# Recognizing a glutamate and its hydrophobic surroundings on a dehydratase

A glutamate lies among phenylalanines and aliphatic side chains on the beta-hydroxyacyl-ACP dehydratase of Companilactobacillus. This site is the target of an 80-residue helical minibinder. None of the binders described here has been made or assayed, and their structures and binding effects are all predictions.

Target sequence: MTTKPENLIPQRYPFEFIDKFVRVEAGVEASAIKLISINEWFFSQDNPNNLIVPRPFVIEMMAQTGVGAILSLHEGENLNVFFGGIRNAMFFKDIVPGDVLNITVKMKKIKGKVGLGSGIVLRNEVVICKADLIFIIEG

Starting binder: QKFRLSLFSPPFAHYYSQEFGLDEDEEKKLLKVVHKMFSRMEKEAGGDPEKLKELARKVYKRVDEAPEKIRKERRRKRRQ

Predicted structure:
């Protein structure tokens, strides 16, 4: 199932850091795509010869993908999902304009008000980033 | 209802502190910078997404620069 991010997650412009969901299995897994443009606002203060996506934004892309997996389980409910932590983050390759990122977050466990997710970012089938993410679910 | 960004969150400031080798007092300084800048950004933007974008760019730059500035203060004080 493909869908626009605004159909699943509350983040909006200018903090919508994924372009679309390409697969959603409610409470289990979500996959999204992000196309990296030279016009991304987080590049606006960088030297034009050094356009590398900063790590915080890669983490946010994974986080928003994970929020989609969680909120798809609770469609129609008034839930809040907060970011609770980052564990074991690894960044293997720089991300630059022109890259197409495939972002997948698999929910390892959703118990009570805590979600534990495993995030992976691929470029051309190569893992370029991964992290464990903690989500806090309140409502 | 609020949905939190991972950017500008306490867990993210902690991660950033570890990446830059900040001690506990320096991490507390970073957390204060992050919280203050984010609160100002939201209040000043007043729900205007274009103003929010302009402010976010400036806020991110200051947050991104803060760890090194905090470390430079440590080095300067030690030389004195």
């Amino acid at each position: 199932m493909t869908t626009k991010p605004e159909n699943l997650i509350p983040q909006r412009y200018p903090f919508e850091f994924i372009d679309k969901f390409v697969r959603v299995e409610a409470g289990v897994e979500a996959s999204a795509i992000k196309l990296i443009s030279i016009n991304e606002w987080f590049f606006s203060q960088d030297n034009p010869n050094n356009l590398i996506v900063p790590r915080p934004f890669v983490i946010e892309m994974m986080a928003q993908t994970g929020v989609g997996a969680i909120l798809s389980l609770h469609e129609g409910e008034n839930l809040n999902v907060f970011f609770g932590g980052i564990r074991n983050a690894m960044f293997f390759k720089d991300i630059v304009p022109g890259d197409v990122l495939n972002i997948t977050v698999k929910m390892k466990k959703i118990k009570g008000k805590v979600g534990l997710g495993s995030g992976i970012v691929l470029r051309n089938e190569v893992v370029i980033c991964k992290a464990d993410l903690i989500f806090i679910i309140e409502g | 209802q609020k949905f939190r960004l991972s950017l500008f969150s306490p867990p993210f400031a902690h991660y950033y502190s570890q990446e830059f080798g900040l001690d506990e007092d320096e991490e507390k300084k970073l957390l204060k910078v992050v919280h203050k800048m984010f609160s100002r950004m939201e209040k000043e933007a007043g729900g205007d997404p274009e103003k929010l974008k302009e402010l976010a760019r400036k806020v991110y730059k200051r947050v991104d620069e803060a760890p090194e500035k905090i470390r430079k203060e440590r080095r300067r004080k030690r030389r004195q």

Each step alters the baseline, the best design so far, and its changes carry forward only if predicted binding improves.

## The periphery and the surroundings of target Glu60

The binder is first changed by p.Arg71Gly, at a helix 3 arginine with no lasting target contact. What follows for predicted binding is impairment. Gly71 is equally detached, although binder Tyr15 gains contact with target Phe91. The contacts do not explain the loss; glycine may destabilize the helix.

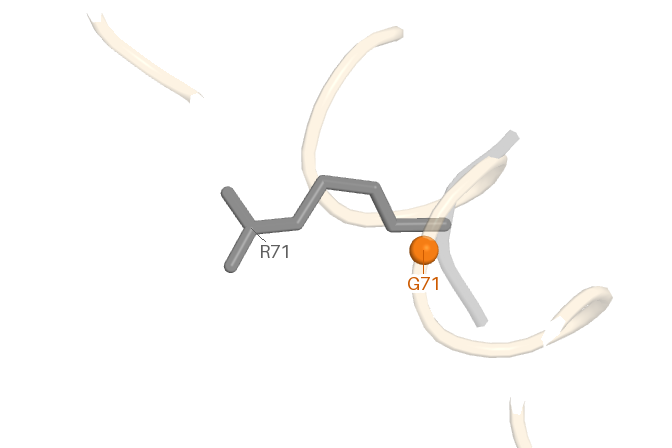
The p.Arg71Gly site, with the old side chain gray and the new orange; target residues, blue in other close-ups, are too distant to appear. Throughout, dashed lines are the polar contacts of just the one model drawn; the text counts only contacts that most of the models share.

In helix 1, binder Pro10 has no persistent partner, while Pro11 rests on target Phe83, Gly84 and Gly85. If the binder is edited by p.Pro10Thr and p.Pro11Ser, it is predicted to bind more strongly, and this becomes the baseline. The pose shifts: Ser11 hydrogen-bonds to target Glu60, Thr10 grazes Phe83, and binder Leu7 reaches target Gln11, Ala63 and Gln64. A hydroxyl suits the carboxylate, and removing prolines probably relaxes the helix, but neither change can be credited alone.

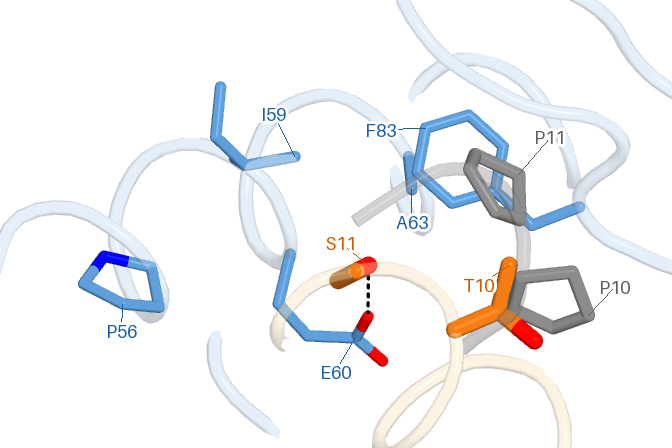
The changes p.Pro11Ser and p.Pro10Thr near target Ile59, Glu60 and Phe83, with the old binder laid onto the new pose.

The next step combines p.Ser11Lys, at that Glu60 partner, with p.Lys61Asn, at a helix 3 lysine that brushes target Ser44 and Asp46. Set against the baseline, its computed binding is inferior. Lys11 forms a salt bridge with Glu60, but binder Leu7 loses target Gln11 and Glu60, and Asn61 only skims Asp46. The long lysine may disturb its neighbors more than the charge pair repays.

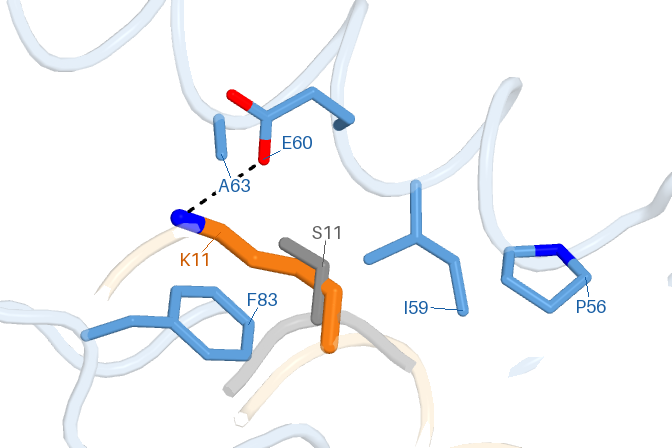
The change p.Ser11Lys beside target Ile59, Glu60 and Phe83.

## The aromatic patch and the early turns of helix 1

Binder Ala56, in helix 3, lies against target Phe15 and Trp41. What is modeled here is p.Ala56Met, and it appears to impair binding. Methionine meets the same rings, while binder Leu7 loses target Gln11 and binder His14 loses Gly84. In this setting, the added bulk may unsettle helix 1.

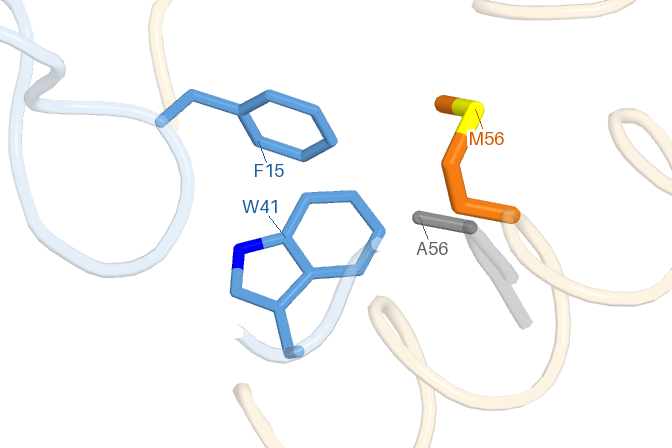
The change p.Ala56Met against target Phe15 and Trp41.

Binder Leu7 nestles among target Gln11, Glu60, Ala63, Gln64, Val67 and Phe83, and Leu52 of helix 3 covers target Pro14 and Phe15. Once p.Leu7Ala and p.Leu52Ile are introduced, the binder is predicted to bind far more loosely. Ile52 keeps both partners, whereas Ala7 scarcely reaches Glu60. Losing the contacts at position 7 with nothing in return is the likelier cause, though isoleucine may contribute.

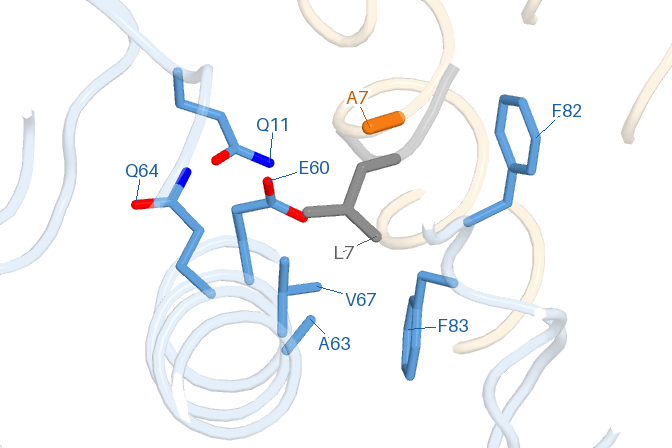
The change p.Leu7Ala among target Gln11, Glu60, Ala63, Gln64, Val67 and Phe83.

Binder Arg4 skims target Pro10 and Gln11, while binder Lys53 hydrogen-bonds to target Tyr13 and lies along Pro14 and Trp41. Taken as a pair, p.Arg4Ala and p.Lys53Leu may well loosen binding, according to the prediction. Ala4 contacts Gln11, and Leu53 retains the nonpolar packing but cannot bond to Tyr13. Binder Tyr60 also loses its hold on target Trp41 and the Phe42 backbone. The missing hydrogen bonds plausibly account for the cost.

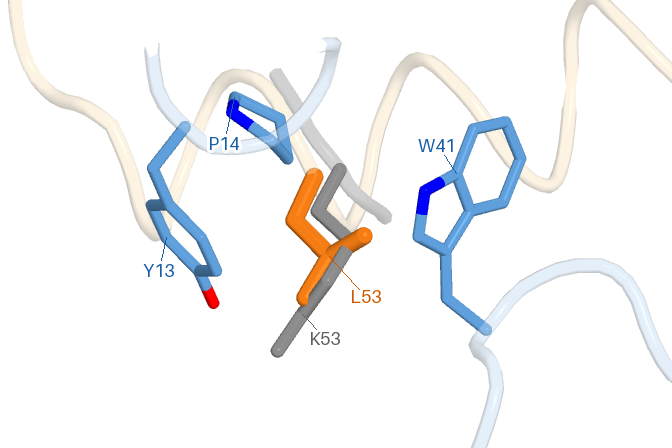
The change p.Lys53Leu beside target Tyr13, Pro14 and Trp41.

The binder is next changed by p.Leu7Asn, at the leucine beside target Phe83, and p.Phe8Leu, at a ring touching target Phe15, Phe17, Phe57 and Glu60. The predicted consequence is enhanced binding, and both enter the baseline. Asn7 gives up most of the leucine's contacts but hydrogen-bonds to the Phe83 backbone; Leu8 keeps every partner except Phe17. An amide can engage a strand's peptide groups as alanine cannot, which may compensate for the lost packing, although its share is not isolated.

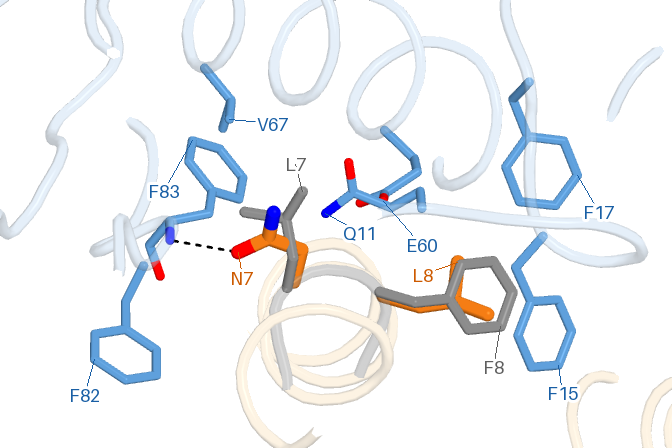
The changes p.Leu7Asn and p.Phe8Leu near target Phe15, Phe17, Glu60 and Phe83.

A variant with p.Leu8Ile and p.Ala56Ser alters two binder residues that both touch target Phe15. Against the baseline, its computed binding is about the same, so it is not kept. Ile8 reaches target Phe17 and gains a backbone hydrogen bond with Glu60, while Ser56 trades Phe15 for a hydrogen bond to target Ser44. Contacts lost at target Tyr13 and Phe83 may offset these gains.

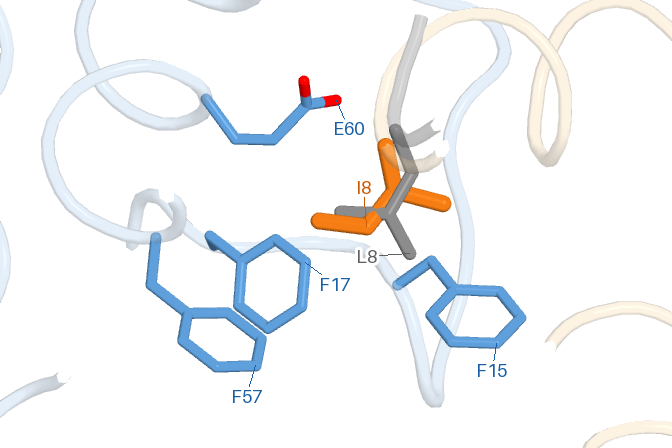
The change p.Leu8Ile among target Phe15, Phe17, Phe57 and Glu60.

## Target Pro56 and the neighboring strand

In helix 1, Ser6 touches target Phe82, and Tyr15 lies against target Arg55, Pro56, Ile59 and Phe91. Modeled together, p.Ser6Trp and p.Tyr15Ile appear to impair binding. Both new residues keep the old partners, and Ile15 adds target Ile86. New polar contacts form elsewhere, but binder Tyr60 loses target Trp41 and Phe42. The local contacts offer no clear explanation.

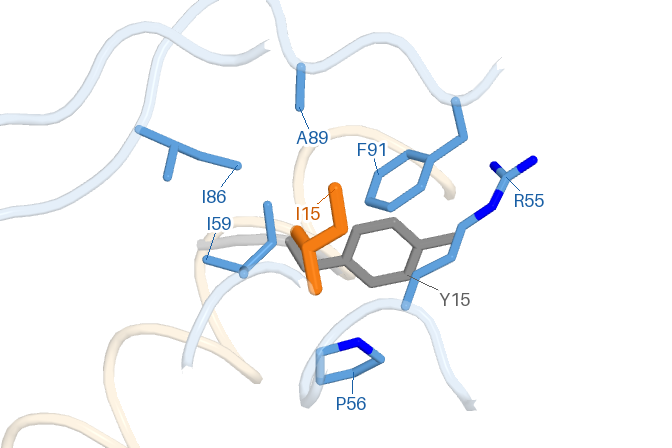
The change p.Tyr15Ile beside target Arg55, Pro56, Ile59, Ile86 and Phe91.

Binder Phe12 covers target Pro56 and Phe57, Tyr16 also leans on Pro56, and Glu19 just reaches target Arg55. With p.Phe12Met, p.Tyr16Asp and p.Glu19Leu in place, the binder is expected to bind much more loosely. Met12 preserves its contacts, but neither Asp16 nor Leu19 holds the target. Aromatic faces pair well with proline rings, so removing both from Pro56 is a likely cause.

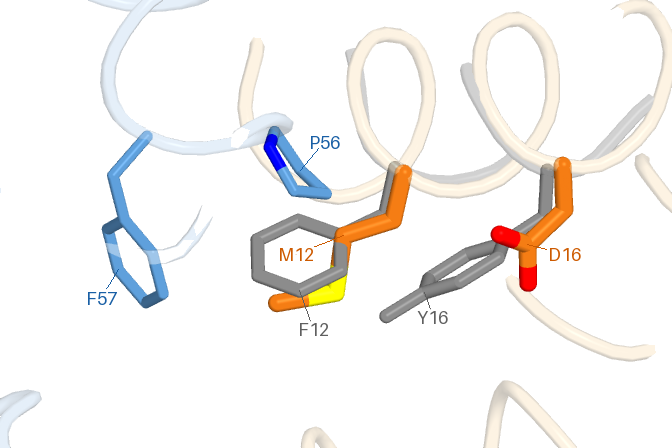
The changes p.Phe12Met and p.Tyr16Asp at target Pro56 and Phe57.

Binder His14 sits against target Gly85 and Ile86. Taken alone, p.His14Ser may well tighten binding, by the prediction, and it joins the baseline. Ser14 stays on Gly85 and hydrogen-bonds to the Ile86 backbone. With no other contacts altered, the gain probably comes from a small polar residue fitting close against the strand.

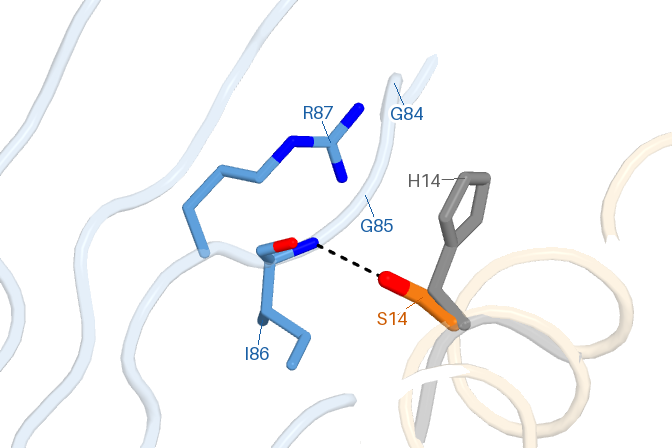
The change p.His14Ser along target Gly84, Gly85, Ile86 and Arg87.

## The target loops bearing Gln11 and Trp41

Binder Phe3 touches target Phe82, Arg4 now rests on target Pro10 and Gln11, and Asn7 bonds to the Phe83 backbone. If the binder receives p.Phe3Tyr, p.Arg4Ala and p.Asn7Gln, it is predicted to bind about as strongly, and the baseline stands. Tyr3 hydrogen-bonds to the backbone of target Val81, and Ala4 meets target Phe15. The longer Gln7 exchanges its backbone bond for bonds to Gln11 and Glu60, so gains and losses may cancel.

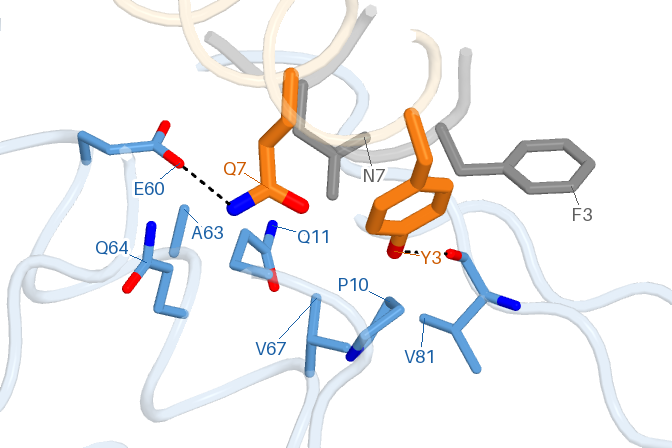
The changes p.Asn7Gln and p.Phe3Tyr near target Pro10, Gln11, Glu60 and Val81.

In helix 3, Pro49 touches target Tyr13, while Tyr60 lies among target Trp41, Phe42, Pro54 and Phe57 and bonds to the Phe42 backbone. When the variant with p.Pro49Ile and p.Tyr60Ile is compared with the baseline, its predicted binding is inferior. Ile49 adds target Pro14, but Ile60 retains only Trp41 and Phe57, and binder Glu50 leaves Tyr13. Isoleucine lacks tyrosine's reach and hydroxyl, which probably contributes.

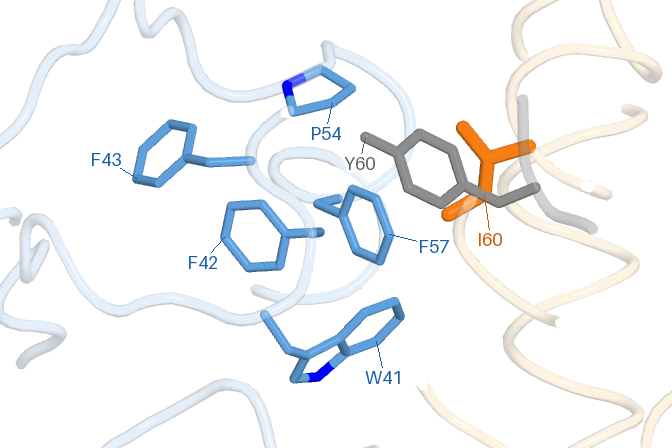
The change p.Tyr60Ile among target Trp41, Phe42, Pro54 and Phe57.

The next model combines p.Arg4Gln, at the arginine on target Pro10 and Gln11, with p.Phe12Leu and p.Tyr16Pro, at the rings on target Pro56. It appears to impair predicted binding severely. Gln4 bonds to the backbone of target Arg12, Leu12 keeps only Phe57, and Pro16 still touches Pro56. Binder Leu8, Ser11 and Ser14 also lose contacts, suggesting that proline distorts helix 1 and compounds the loss of the rings.

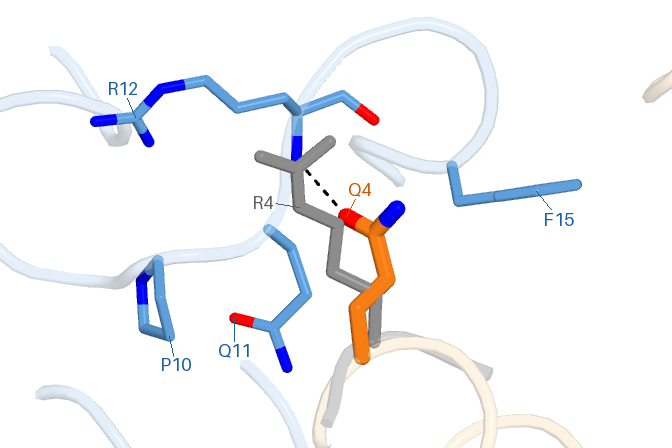
The change p.Arg4Gln beside target Pro10, Gln11, Arg12 and Phe15.

Binder Phe3 contacts target Phe82, and binder Leu52 rests on Pro14 and Phe15. Once p.Phe3Ala and p.Leu52Phe are made, computed binding is far looser. Ala3 still reaches Phe82 and Phe52 adds target Trp41, but binder Glu50 and Lys53 both lose their hydrogen bonds to target Tyr13. The larger ring may displace helix 3 from this loop, and the smaller side chain at position 3 may also matter.

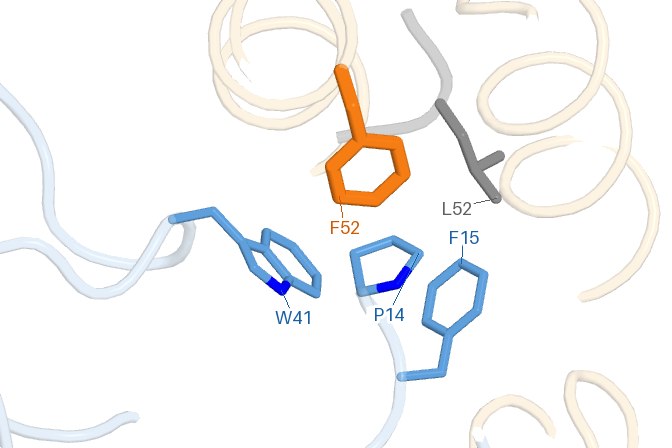
The change p.Leu52Phe against target Pro14, Phe15 and Trp41.

Another step joins p.Phe3Tyr, p.Arg4Ala and p.Ala56Met, whose old residues touch, respectively, target Phe82, Pro10 with Gln11, and Phe15 with Trp41. Taken as a whole, this variant may well bind more tightly, as predicted, and it becomes the baseline. Tyr3 spreads onto Pro10 and Gln11 and bonds to the Val81 backbone, while Ala4 and Met56 both meet Phe15. Binder Gln1 bonds to the backbone of target Tyr13, and binder Glu27 forms a salt bridge with target Arg87. Met56 alone is unfavorable in an earlier baseline, and the other two changes are neutral alongside Gln7, so the benefit seems to depend on context, perhaps including the retained Asn7.

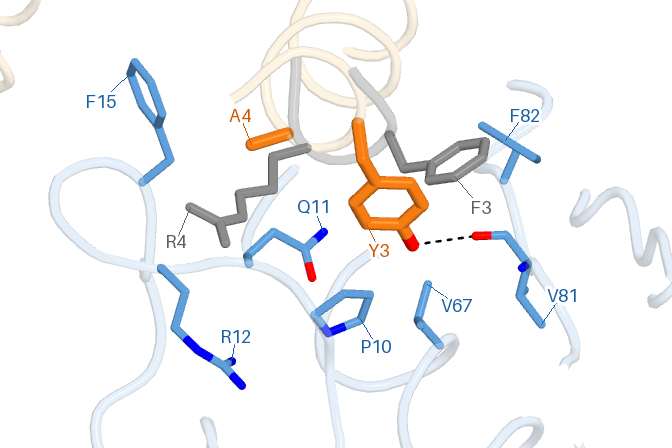
The changes p.Phe3Tyr and p.Arg4Ala near target Pro10, Gln11, Phe15, Val81 and Phe82.

## The whole interface

This last baseline is the best design overall, with a confidently modeled interface and far better predicted binding than the start. It carries p.Phe3Tyr, p.Arg4Ala, p.Leu7Asn, p.Phe8Leu, p.Pro10Thr, p.Pro11Ser, p.His14Ser and p.Ala56Met.

Final binder: QKYALSNLSTSFASYYSQEFGLDEDEEKKLLKVVHKMFSRMEKEAGGDPEKLKELMRKVYKRVDEAPEKIRKERRRKRRQ

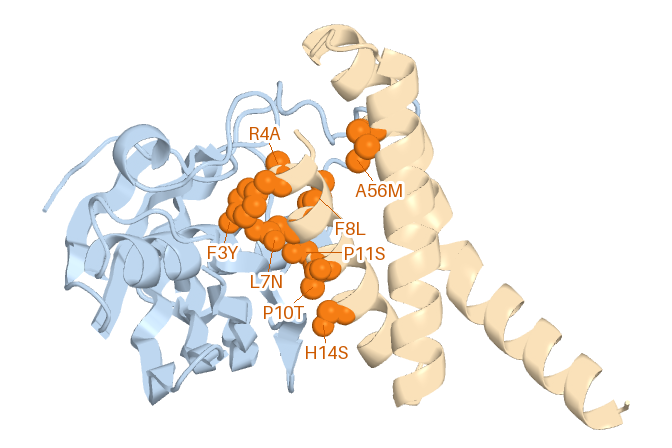
The final complex, with the target pale blue, the binder pale orange and side chains that differ from the start as orange spheres.

The predictions favor compact polar residues where helix 1 meets the target's glutamate and strand backbone: Ser11 for Glu60, Asn7 for Phe83 and Ser14 for Ile86. Tyr3, accompanied by a small Ala4, extends this bonding to target Val81. Alongside, they favor an aliphatic residue at binder position 8 against target Phe15 and Phe57, and aromatic rings at positions 12, 15 and 16 around target Pro56.

On helix 3, they favor Glu50 and Lys53 bonding to target Tyr13, Leu52 on Phe15, and Tyr60 reaching the Phe42 backbone, while the preferred size at position 56 depends on the rest of the design. Though mostly on the evidence of combined changes, they argue against proline within helix 1, glycine at 71, alanine at 7, lysine at 11 and phenylalanine at 52, and against stripping the aromatic rings from around target Pro56.